# Nanobody substitutions at a tryptophan-centred site on CMA63_03650

A tryptophan projecting from a helix marked the binding site on the archaeal UPF0235 protein CMA63_03650, with a loop bearing a second tryptophan nearby. All structures and binding outcomes described here were predicted computationally rather than measured.

Target sequence: MTCRIAPICRLINGQVVWLNVALASCIQSTLDGAVLIDVEVLPGSKRQGIIGFNQWRGKLTVAVRAEARNGMANQAVVHVMATSLSLSTSKMHVVSGAKSRIKKVRIEGVHSDHLIEKITTLVEG

Starting nanobody sequence: QVQLQESGGGLVQAGGSLRLSCAASGNPYLINVLGWYRQAPGKEREFVAAINRNGYAGYADSVKGRFTISRDNAKNTVYLQMNSLKPEDTAVYYCASGFGTYWGQGTQVTVSS

Computed backbone of the complex, before any changes:
Amino acid sequence: MTCRIAPICRLINGQVVWLNVALASCIQSTLDGAVLIDVEVLPGSKRQGIIGFNQWRGKLTVAVRAEARNGMANQAVVHVMATSLSLSTSKMHVVSGAKSRIKKVRIEGVHSDHLIEKITTLVEG
Amino acid sequence: QVQLQESGGGLVQAGGSLRLSCAASGNPYLINVLGWYRQAPGKEREFVAAINRNGYAGYADSVKGRFTISRDNAKNTVYLQMNSLKPEDTAVYYCASGFGTYWGQGTQVTVSS
Repeated sequence: MTCRIAPICRLINGQVVWLNVALASCIQSTLDGAVLIDVEVLPGSKRQGIIGFNQWRGKLTVAVRAEARNGMANQAVVHVMATSLSLSTSKMHVVSGAKSRIKKVRIEGVHSDHLIEKITTLVEG
Repeated sequence: QVQLQESGGGLVQAGGSLRLSCAASGNPYLINVLGWYRQAPGKEREFVAAINRNGYAGYADSVKGRFTISRDNAKNTVYLQMNSLKPEDTAVYYCASGFGTYWGQGTQVTVSS
């Protein structure tokens, strides 16, 4: 069993509520109706996915196979997130941190509450 | 690192009210979400409530409608307003961060019948 929120390997009901509250702070609505998600990218990974929440950085952890060179990770992050969330890549863009492991991803056409619940389920396992 | 300091515990009659406070400092990401756990004698620690910097809060079913969590971001202080207290609420209440990984020293709440 993989520890999604180290050292926490299995969430109990109270910790799931805590995760939901935590994700609500890194998944925020914009004034123009989109959602911003704060992510930390793990480049050069053997697996891809939304793999956890980094409580020490307050970021959603997204693993990608692509290496972090000249924005190559940005396309990979969008692809992995869109696949994991069953959303179109055309509605997702990296809007901050193009050359950094710490990125903001903008998602159009979804409500923040829906995403918070969906990502909570993914991290919960 | 995180420092958490609880206050406001005491003895109160059933049906009464009490307000707990917790001053927090340290890693800004670890104190972005603050909350309360409680532990009654002979029982495991249980979640009570949590709140983020934007005021988004979550509660355990056993306290919904009776307890309210709030925070003052300027002071990095979280509050737990406990109303309609029951003897079953008797416990040491711990301010917490990091999904309950970091705890303060605790403050005793005793609800008499």

Numbering ran sequentially along each chain, without an antibody scheme. The target's helical Trp18 initially met nanobody Val33, Tyr37, Phe47, Ala50, Ala96 and Phe99. Each candidate carried nanobody substitutions and was compared with the reference, the best design up to that point.

## Tyr29 to Glu and Asn52 to Ser

In CDR1, Tyr29 lay against target Trp56 and Arg57. In CDR2, Asn52 hydrogen-bonded to the backbone of target Val21 and touched Ser25. Replacing both was predicted to weaken binding greatly. No reliable pose emerged, and neither substitution could be singled out.

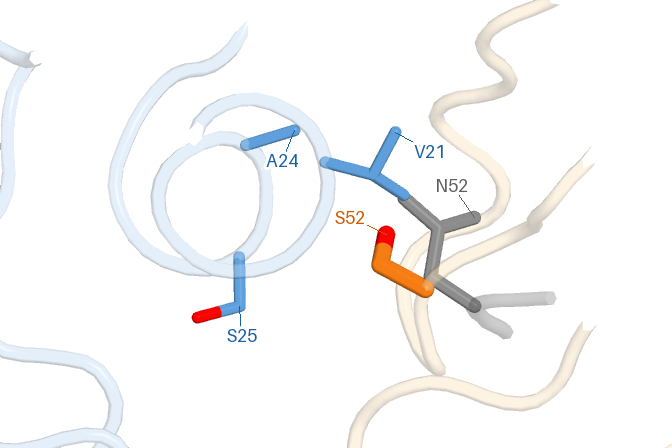
Asn52 to Ser near target Val21, Ala24 and Ser25, with the old side chain gray, the new one orange and target residues blue. Only one of the repeated predictions is pictured each time, with dashes for its possible hydrogen bonds; the text counts only contacts that most of the models share.

## Asn32 to Ile and Tyr102 to Phe

Asn32 in CDR1 hydrogen-bonded to target Ser25, while Tyr102 in CDR3 had no consistent contact. This candidate was predicted to strengthen binding and became the reference. Ile32 only grazed target Ser25 and Gly58, but Phe102 met Trp56. That aromatic contact may have offset the lost bond, although neither substitution was tested alone.

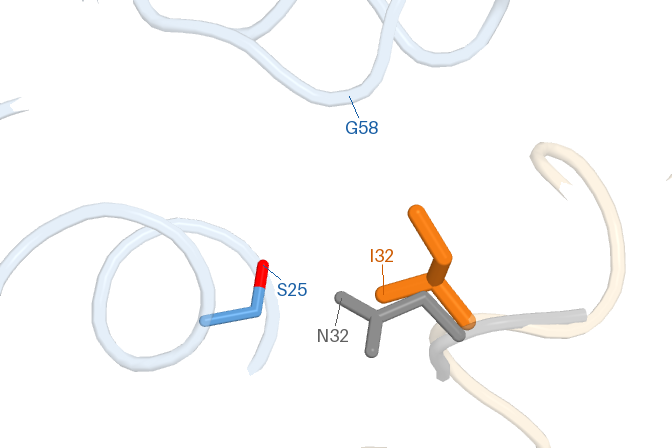
Asn32 to Ile beside target Ser25 and Gly58.

## Tyr56 to Ser and Ala57 to Val

Tyr56 in CDR2 hydrogen-bonded to target Asn20 and covered Val21 and Ala24; Ala57 brushed Val21. The pair was predicted to weaken binding sharply, leaving no dependable pose. Serine probably lacked tyrosine's reach, though the bulkier valine may also have contributed.

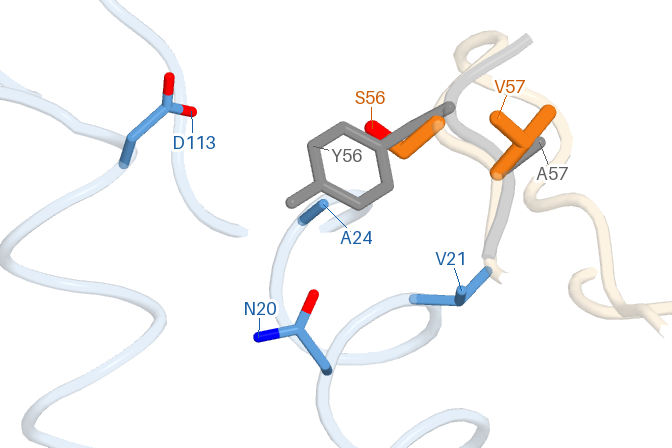
Tyr56 to Ser and Ala57 to Val, overlaid on the earlier pose, near target Asn20, Val21 and Ala24.

## Phe99 to Leu

Phe99 in CDR3 contacted target Trp18, Leu19, Ala22, Phe53 and Gln55, with a backbone hydrogen bond to Gln15. Leucine was predicted to strengthen binding and was carried forward. It retained target Trp18, Phe53 and Gln55, and its backbone bond moved to Gln55. Nanobody Gly98 gained a backbone bond to target Trp18, and Thr101 a bond to Gln55. The smaller side chain apparently let CDR3 settle into better hydrogen-bonding geometry.

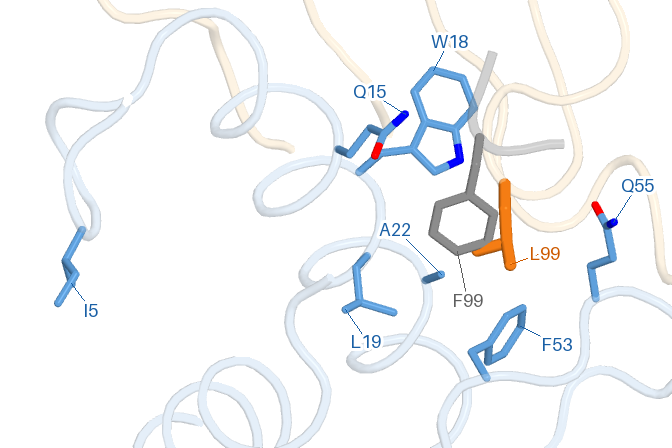
Phe99 to Leu among target Gln15, Trp18, Phe53 and Gln55.

## Gly35 to Ser and Tyr59 to Glu

Gly35 in CDR1 and Tyr59 in CDR2 lightly touched target Trp18 and Val17, respectively. Their replacement was predicted to weaken binding severely. The pose was uncertain, and these faint contacts offered little explanation.

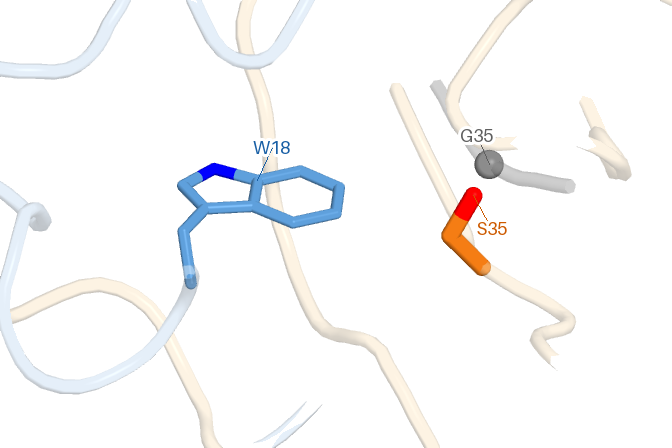
Gly35 to Ser beside target Trp18.

## Leu34 to Phe

Leu34 in CDR1 made marginal contact with target Trp18. Phenylalanine was predicted to weaken binding substantially. Its contact stayed marginal, and although nanobody Arg45 gained a backbone bond to target Asn13, Tyr56 lost Asn20 and Leu30 lost Gln55. The larger ring may have disturbed the nanobody's own packing.

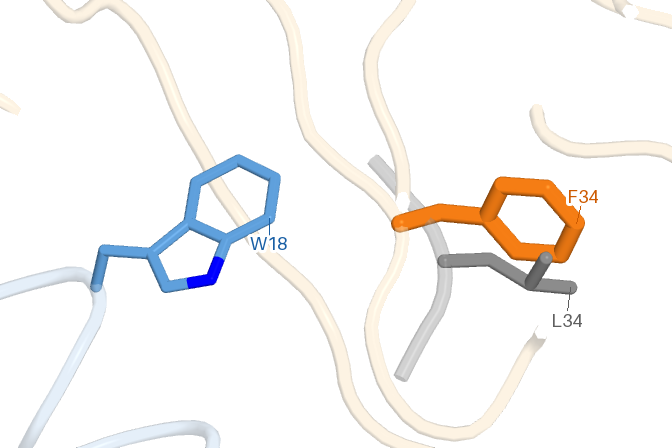
Leu34 to Phe near target Trp18.

## Leu30 to Phe

Leu30 in CDR1 rested on target Gln55 and Trp56. A ring here was predicted to weaken binding markedly. Phe30 kept only Trp56, and the bonds from nanobody Tyr56 to target Asn20 and from Gly98 to Trp18 disappeared. Leucine's shape perhaps seated the whole nanobody better.

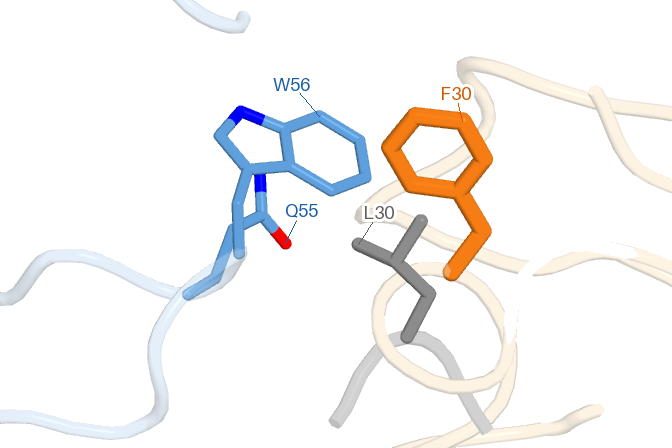
Leu30 to Phe beside target Gln55 and Trp56.

## Leu30 to Gly and Gly98 to Leu

Leu30 contacted target Gln55 and Trp56, and the Gly98 backbone bonded to Trp18. Exchanging their identities was predicted to weaken binding greatly. Gly30 scarcely reached target Trp56, while Leu98 touched Trp18 and Ala22 without the bond. Nanobody Ile32 moved onto target Gln55 and Trp56, but Tyr29 lost Trp56 and Arg57, suggesting that CDR1 had rearranged.

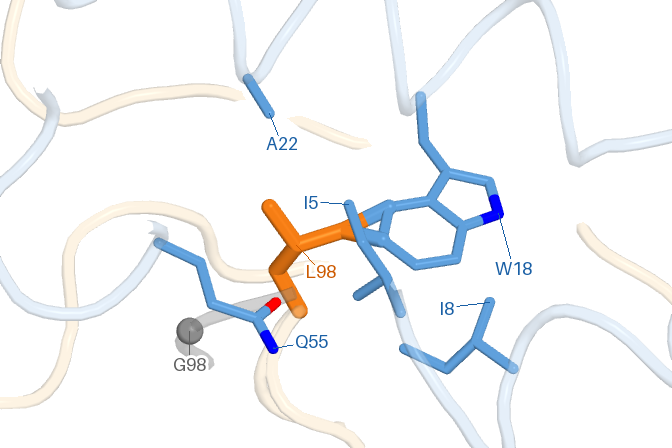
Gly98 to Leu near target Trp18, Ala22 and Gln55.

## Leu34 to Ile and Ser97 to Gly

Leu34 and CDR3 Ser97 both skimmed target Trp18. The candidate was predicted to weaken binding considerably. Both replacements stayed peripheral. Nanobody Trp103 gained target Leu11, but Tyr29 lost Arg57, Leu30 lost Gln55 and Tyr56 lost its Asn20 bond, pointing to an indirect effect on loop support.

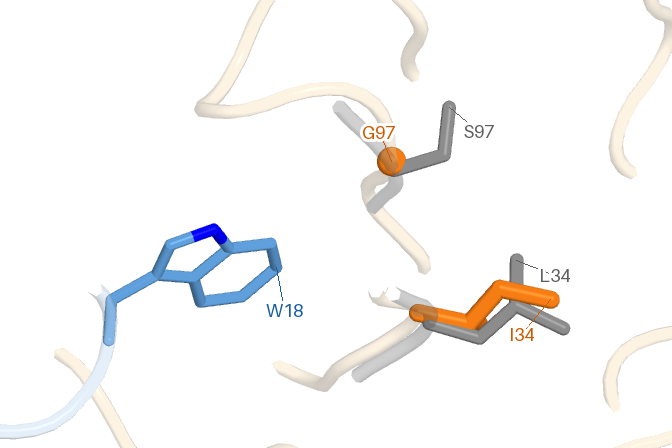
Leu34 to Ile and Ser97 to Gly near target Trp18, with the earlier nanobody overlaid on the new pose.

## Gly98 to Gln and Leu99 to Tyr

The backbones of Gly98 and Leu99 bonded to target Trp18 and Gln55, respectively, and Leu99 touched Trp18, Phe53 and Gln55. Together, the substitutions were predicted to weaken binding sharply. Gln98 bonded to target Gln55, while nanobody Thr101 ceased to. Tyr99 spread across target Leu11, Gln15, Trp18, Leu19 and Gln55, with a backbone bond to Gln15, as Phe99 had made. The added bulk probably undid the favorable CDR3 arrangement.

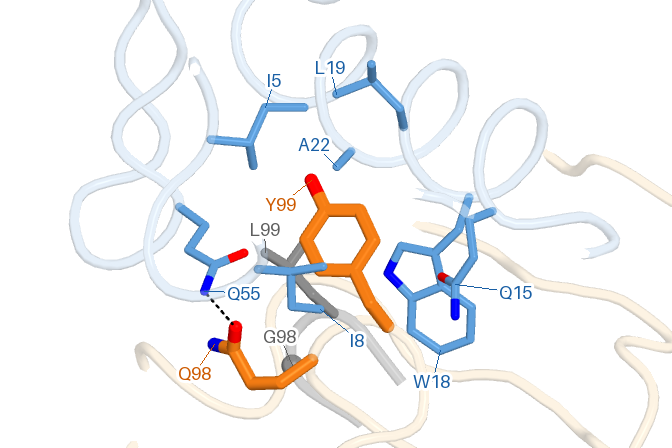
Gly98 to Gln and Leu99 to Tyr near target Gln15, Trp18 and Gln55, with the earlier nanobody overlaid on the new pose.

## Tyr29 to Trp and Asn52 to Met

Tyr29 still met target Trp56 and Arg57, and Asn52 bonded to the Val21 backbone. Enlarging both was predicted to weaken binding severely, and no pose could be trusted. Methionine could not supply asparagine's side-chain bond, but tryptophan may have shared responsibility.

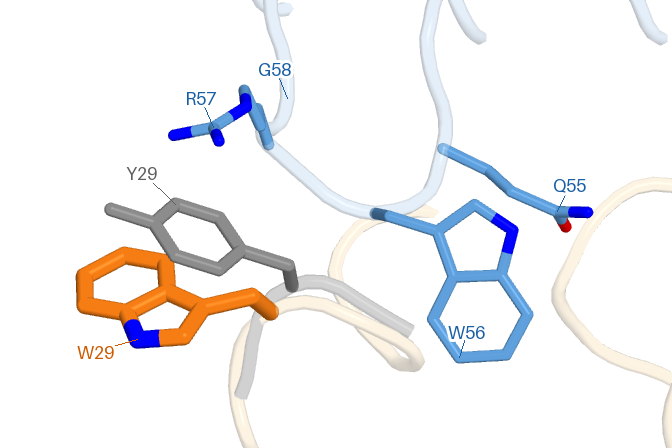
Tyr29 to Trp, overlaid on the earlier pose, near target Trp56 and Arg57.

## Gly98 to Leu

Gly98, whose backbone bonded to target Trp18, was now changed alone. This too was predicted to weaken binding greatly. The pose shifted, Leu98 met target Gln55, and nanobody Leu99 lost Phe53 and its Gln55 bond. As with glutamine, a large side chain seemed to obstruct the backbone's approach to Trp18.

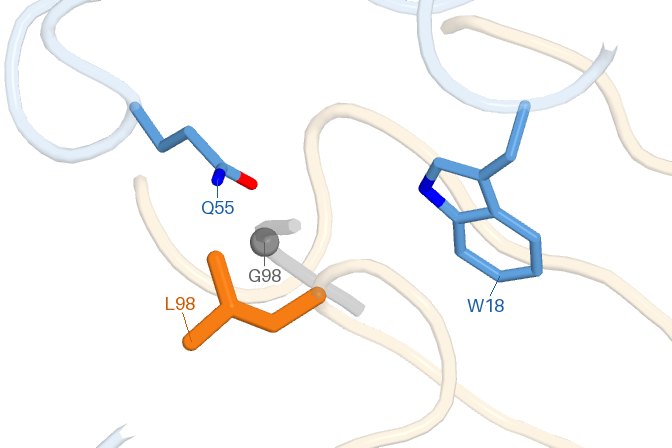
Gly98 to Leu near target Trp18 and Gln55.

## Leu30 to Glu

Leu30 lay on target Gln55 and Trp56. Introducing a charge was predicted to weaken binding markedly. Glu30 hardly reached Trp56, and the bonds to target Asn20 and Trp18 vanished, as with phenylalanine. Taken with glycine, these results suggested a preference for a medium aliphatic side chain.

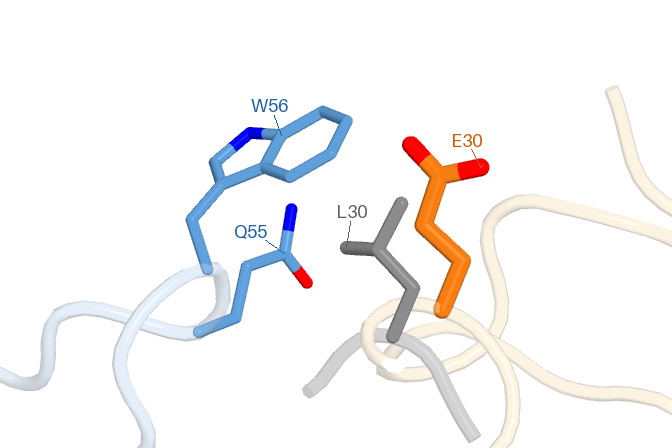
Leu30 to Glu beside target Gln55 and Trp56.

## Arg53 to Asn and Gly100 to Val

Arg53 in CDR2 had no stable contact, and Gly100 in CDR3 grazed target Trp18. The pair was predicted to strengthen binding and became the reference. Asn53 brushed target Ser25 and Val100 settled against Trp18, while nanobody Leu99 left Trp18 and Phe102 left Trp56. Valine's nonpolar cover of the indole plausibly helped, but its effect was not isolated.

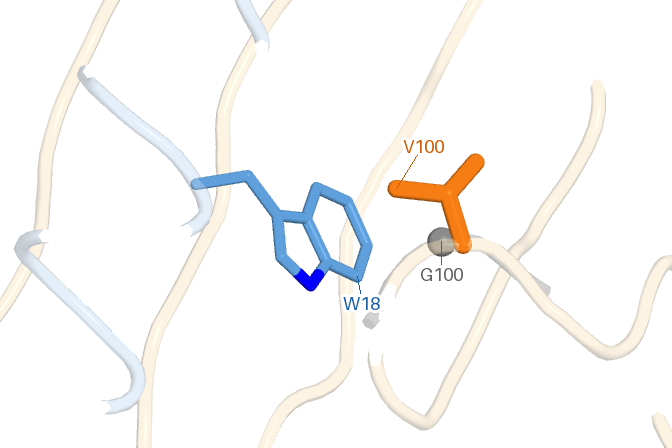
Gly100 to Val beside target Trp18.

## Gly35 to Ala and Asn52 to Ser

Gly35 lay just within reach of target Trp18, and Asn52 held its Val21 backbone bond. The substitutions were predicted to weaken binding substantially. Ala35 contacted Trp18, but nanobody Phe47 and Ala50 lost it. Ser52 made no bond, and although nanobody Asn54 bonded to the target Ala24 backbone, Tyr56 lost its Asn20 bond. Crowding at Trp18, the shorter serine or both may have been responsible.

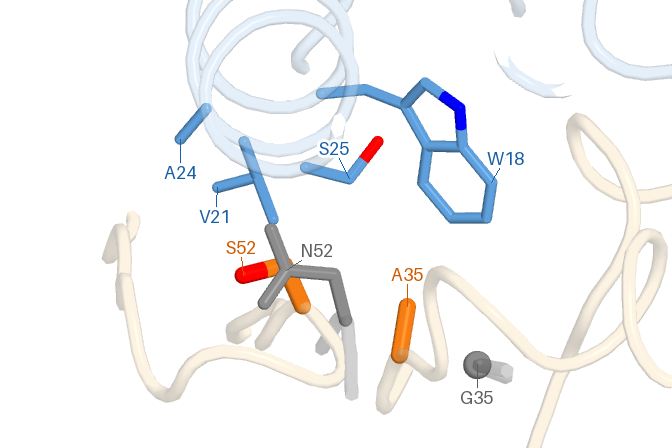
Gly35 to Ala and Asn52 to Ser near target Trp18, Val21, Ala24 and Ser25.

## Val33 to Tyr and Leu34 to Ile

Val33 in CDR1 nestled against target Trp18, Val21 and Ala22, while Leu34 skimmed Trp18. This combination was predicted to weaken binding greatly, with no credible pose. Tyrosine may have been too large, although Ile34 had also appeared in an earlier unfavorable candidate.

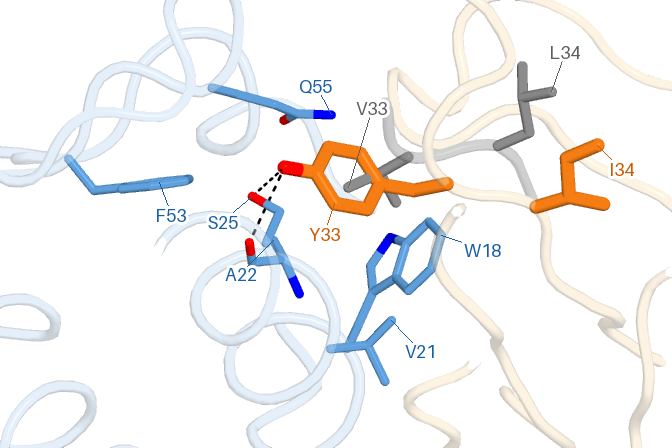
Val33 to Tyr and Leu34 to Ile near target Trp18, Val21 and Ala22.

## Final design and site preferences

The best design combined Asn32 to Ile, Arg53 to Asn, Phe99 to Leu, Gly100 to Val and Tyr102 to Phe. It was predicted to bind far more strongly than the starting nanobody, with a confidently modelled interface.

Final nanobody sequence: QVQLQESGGGLVQAGGSLRLSCAASGNPYLIIVLGWYRQAPGKEREFVAAINNNGYAGYADSVKGRFTISRDNAKNTVYLQMNSLKPEDTAVYYCASGLVTFWGQGTQVTVSS

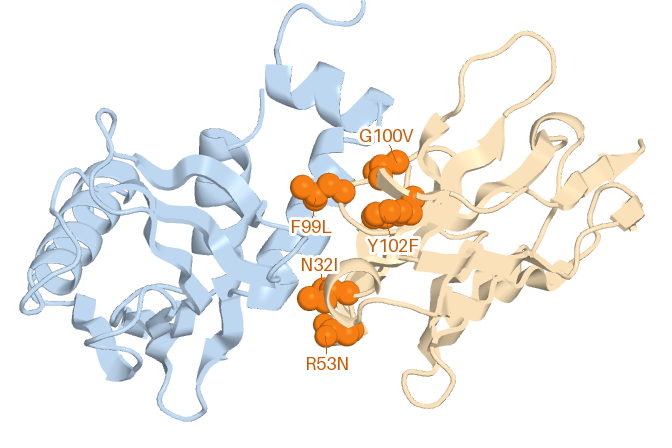
The final complex, with the target pale blue, the nanobody pale orange and substituted side chains as orange spheres.

The predictions favored surrounding target Trp18 with nanobody aromatics at 37 and 47, small nonpolar residues at 33, 50, 96 and 100, and glycine at 98 for a backbone bond. At the target's Phe53 to Arg57 stretch, they favored nanobody leucines at 30 and 99, accompanied by Tyr29 and hydrogen-bonding Thr101. Nanobody Asn52 and Tyr56 supplied bonds to the target helix at Val21 and Asn20, although neither was varied alone.

The predictions argued against rings at nanobody positions 30, 34 and 99, glutamate at 30 and bulk at 98, and, less certainly, against enlarging 33 or 35. New contacts seemed of little value when they cost the hydrogen bonds to target Trp18, Asn20 or Gln55.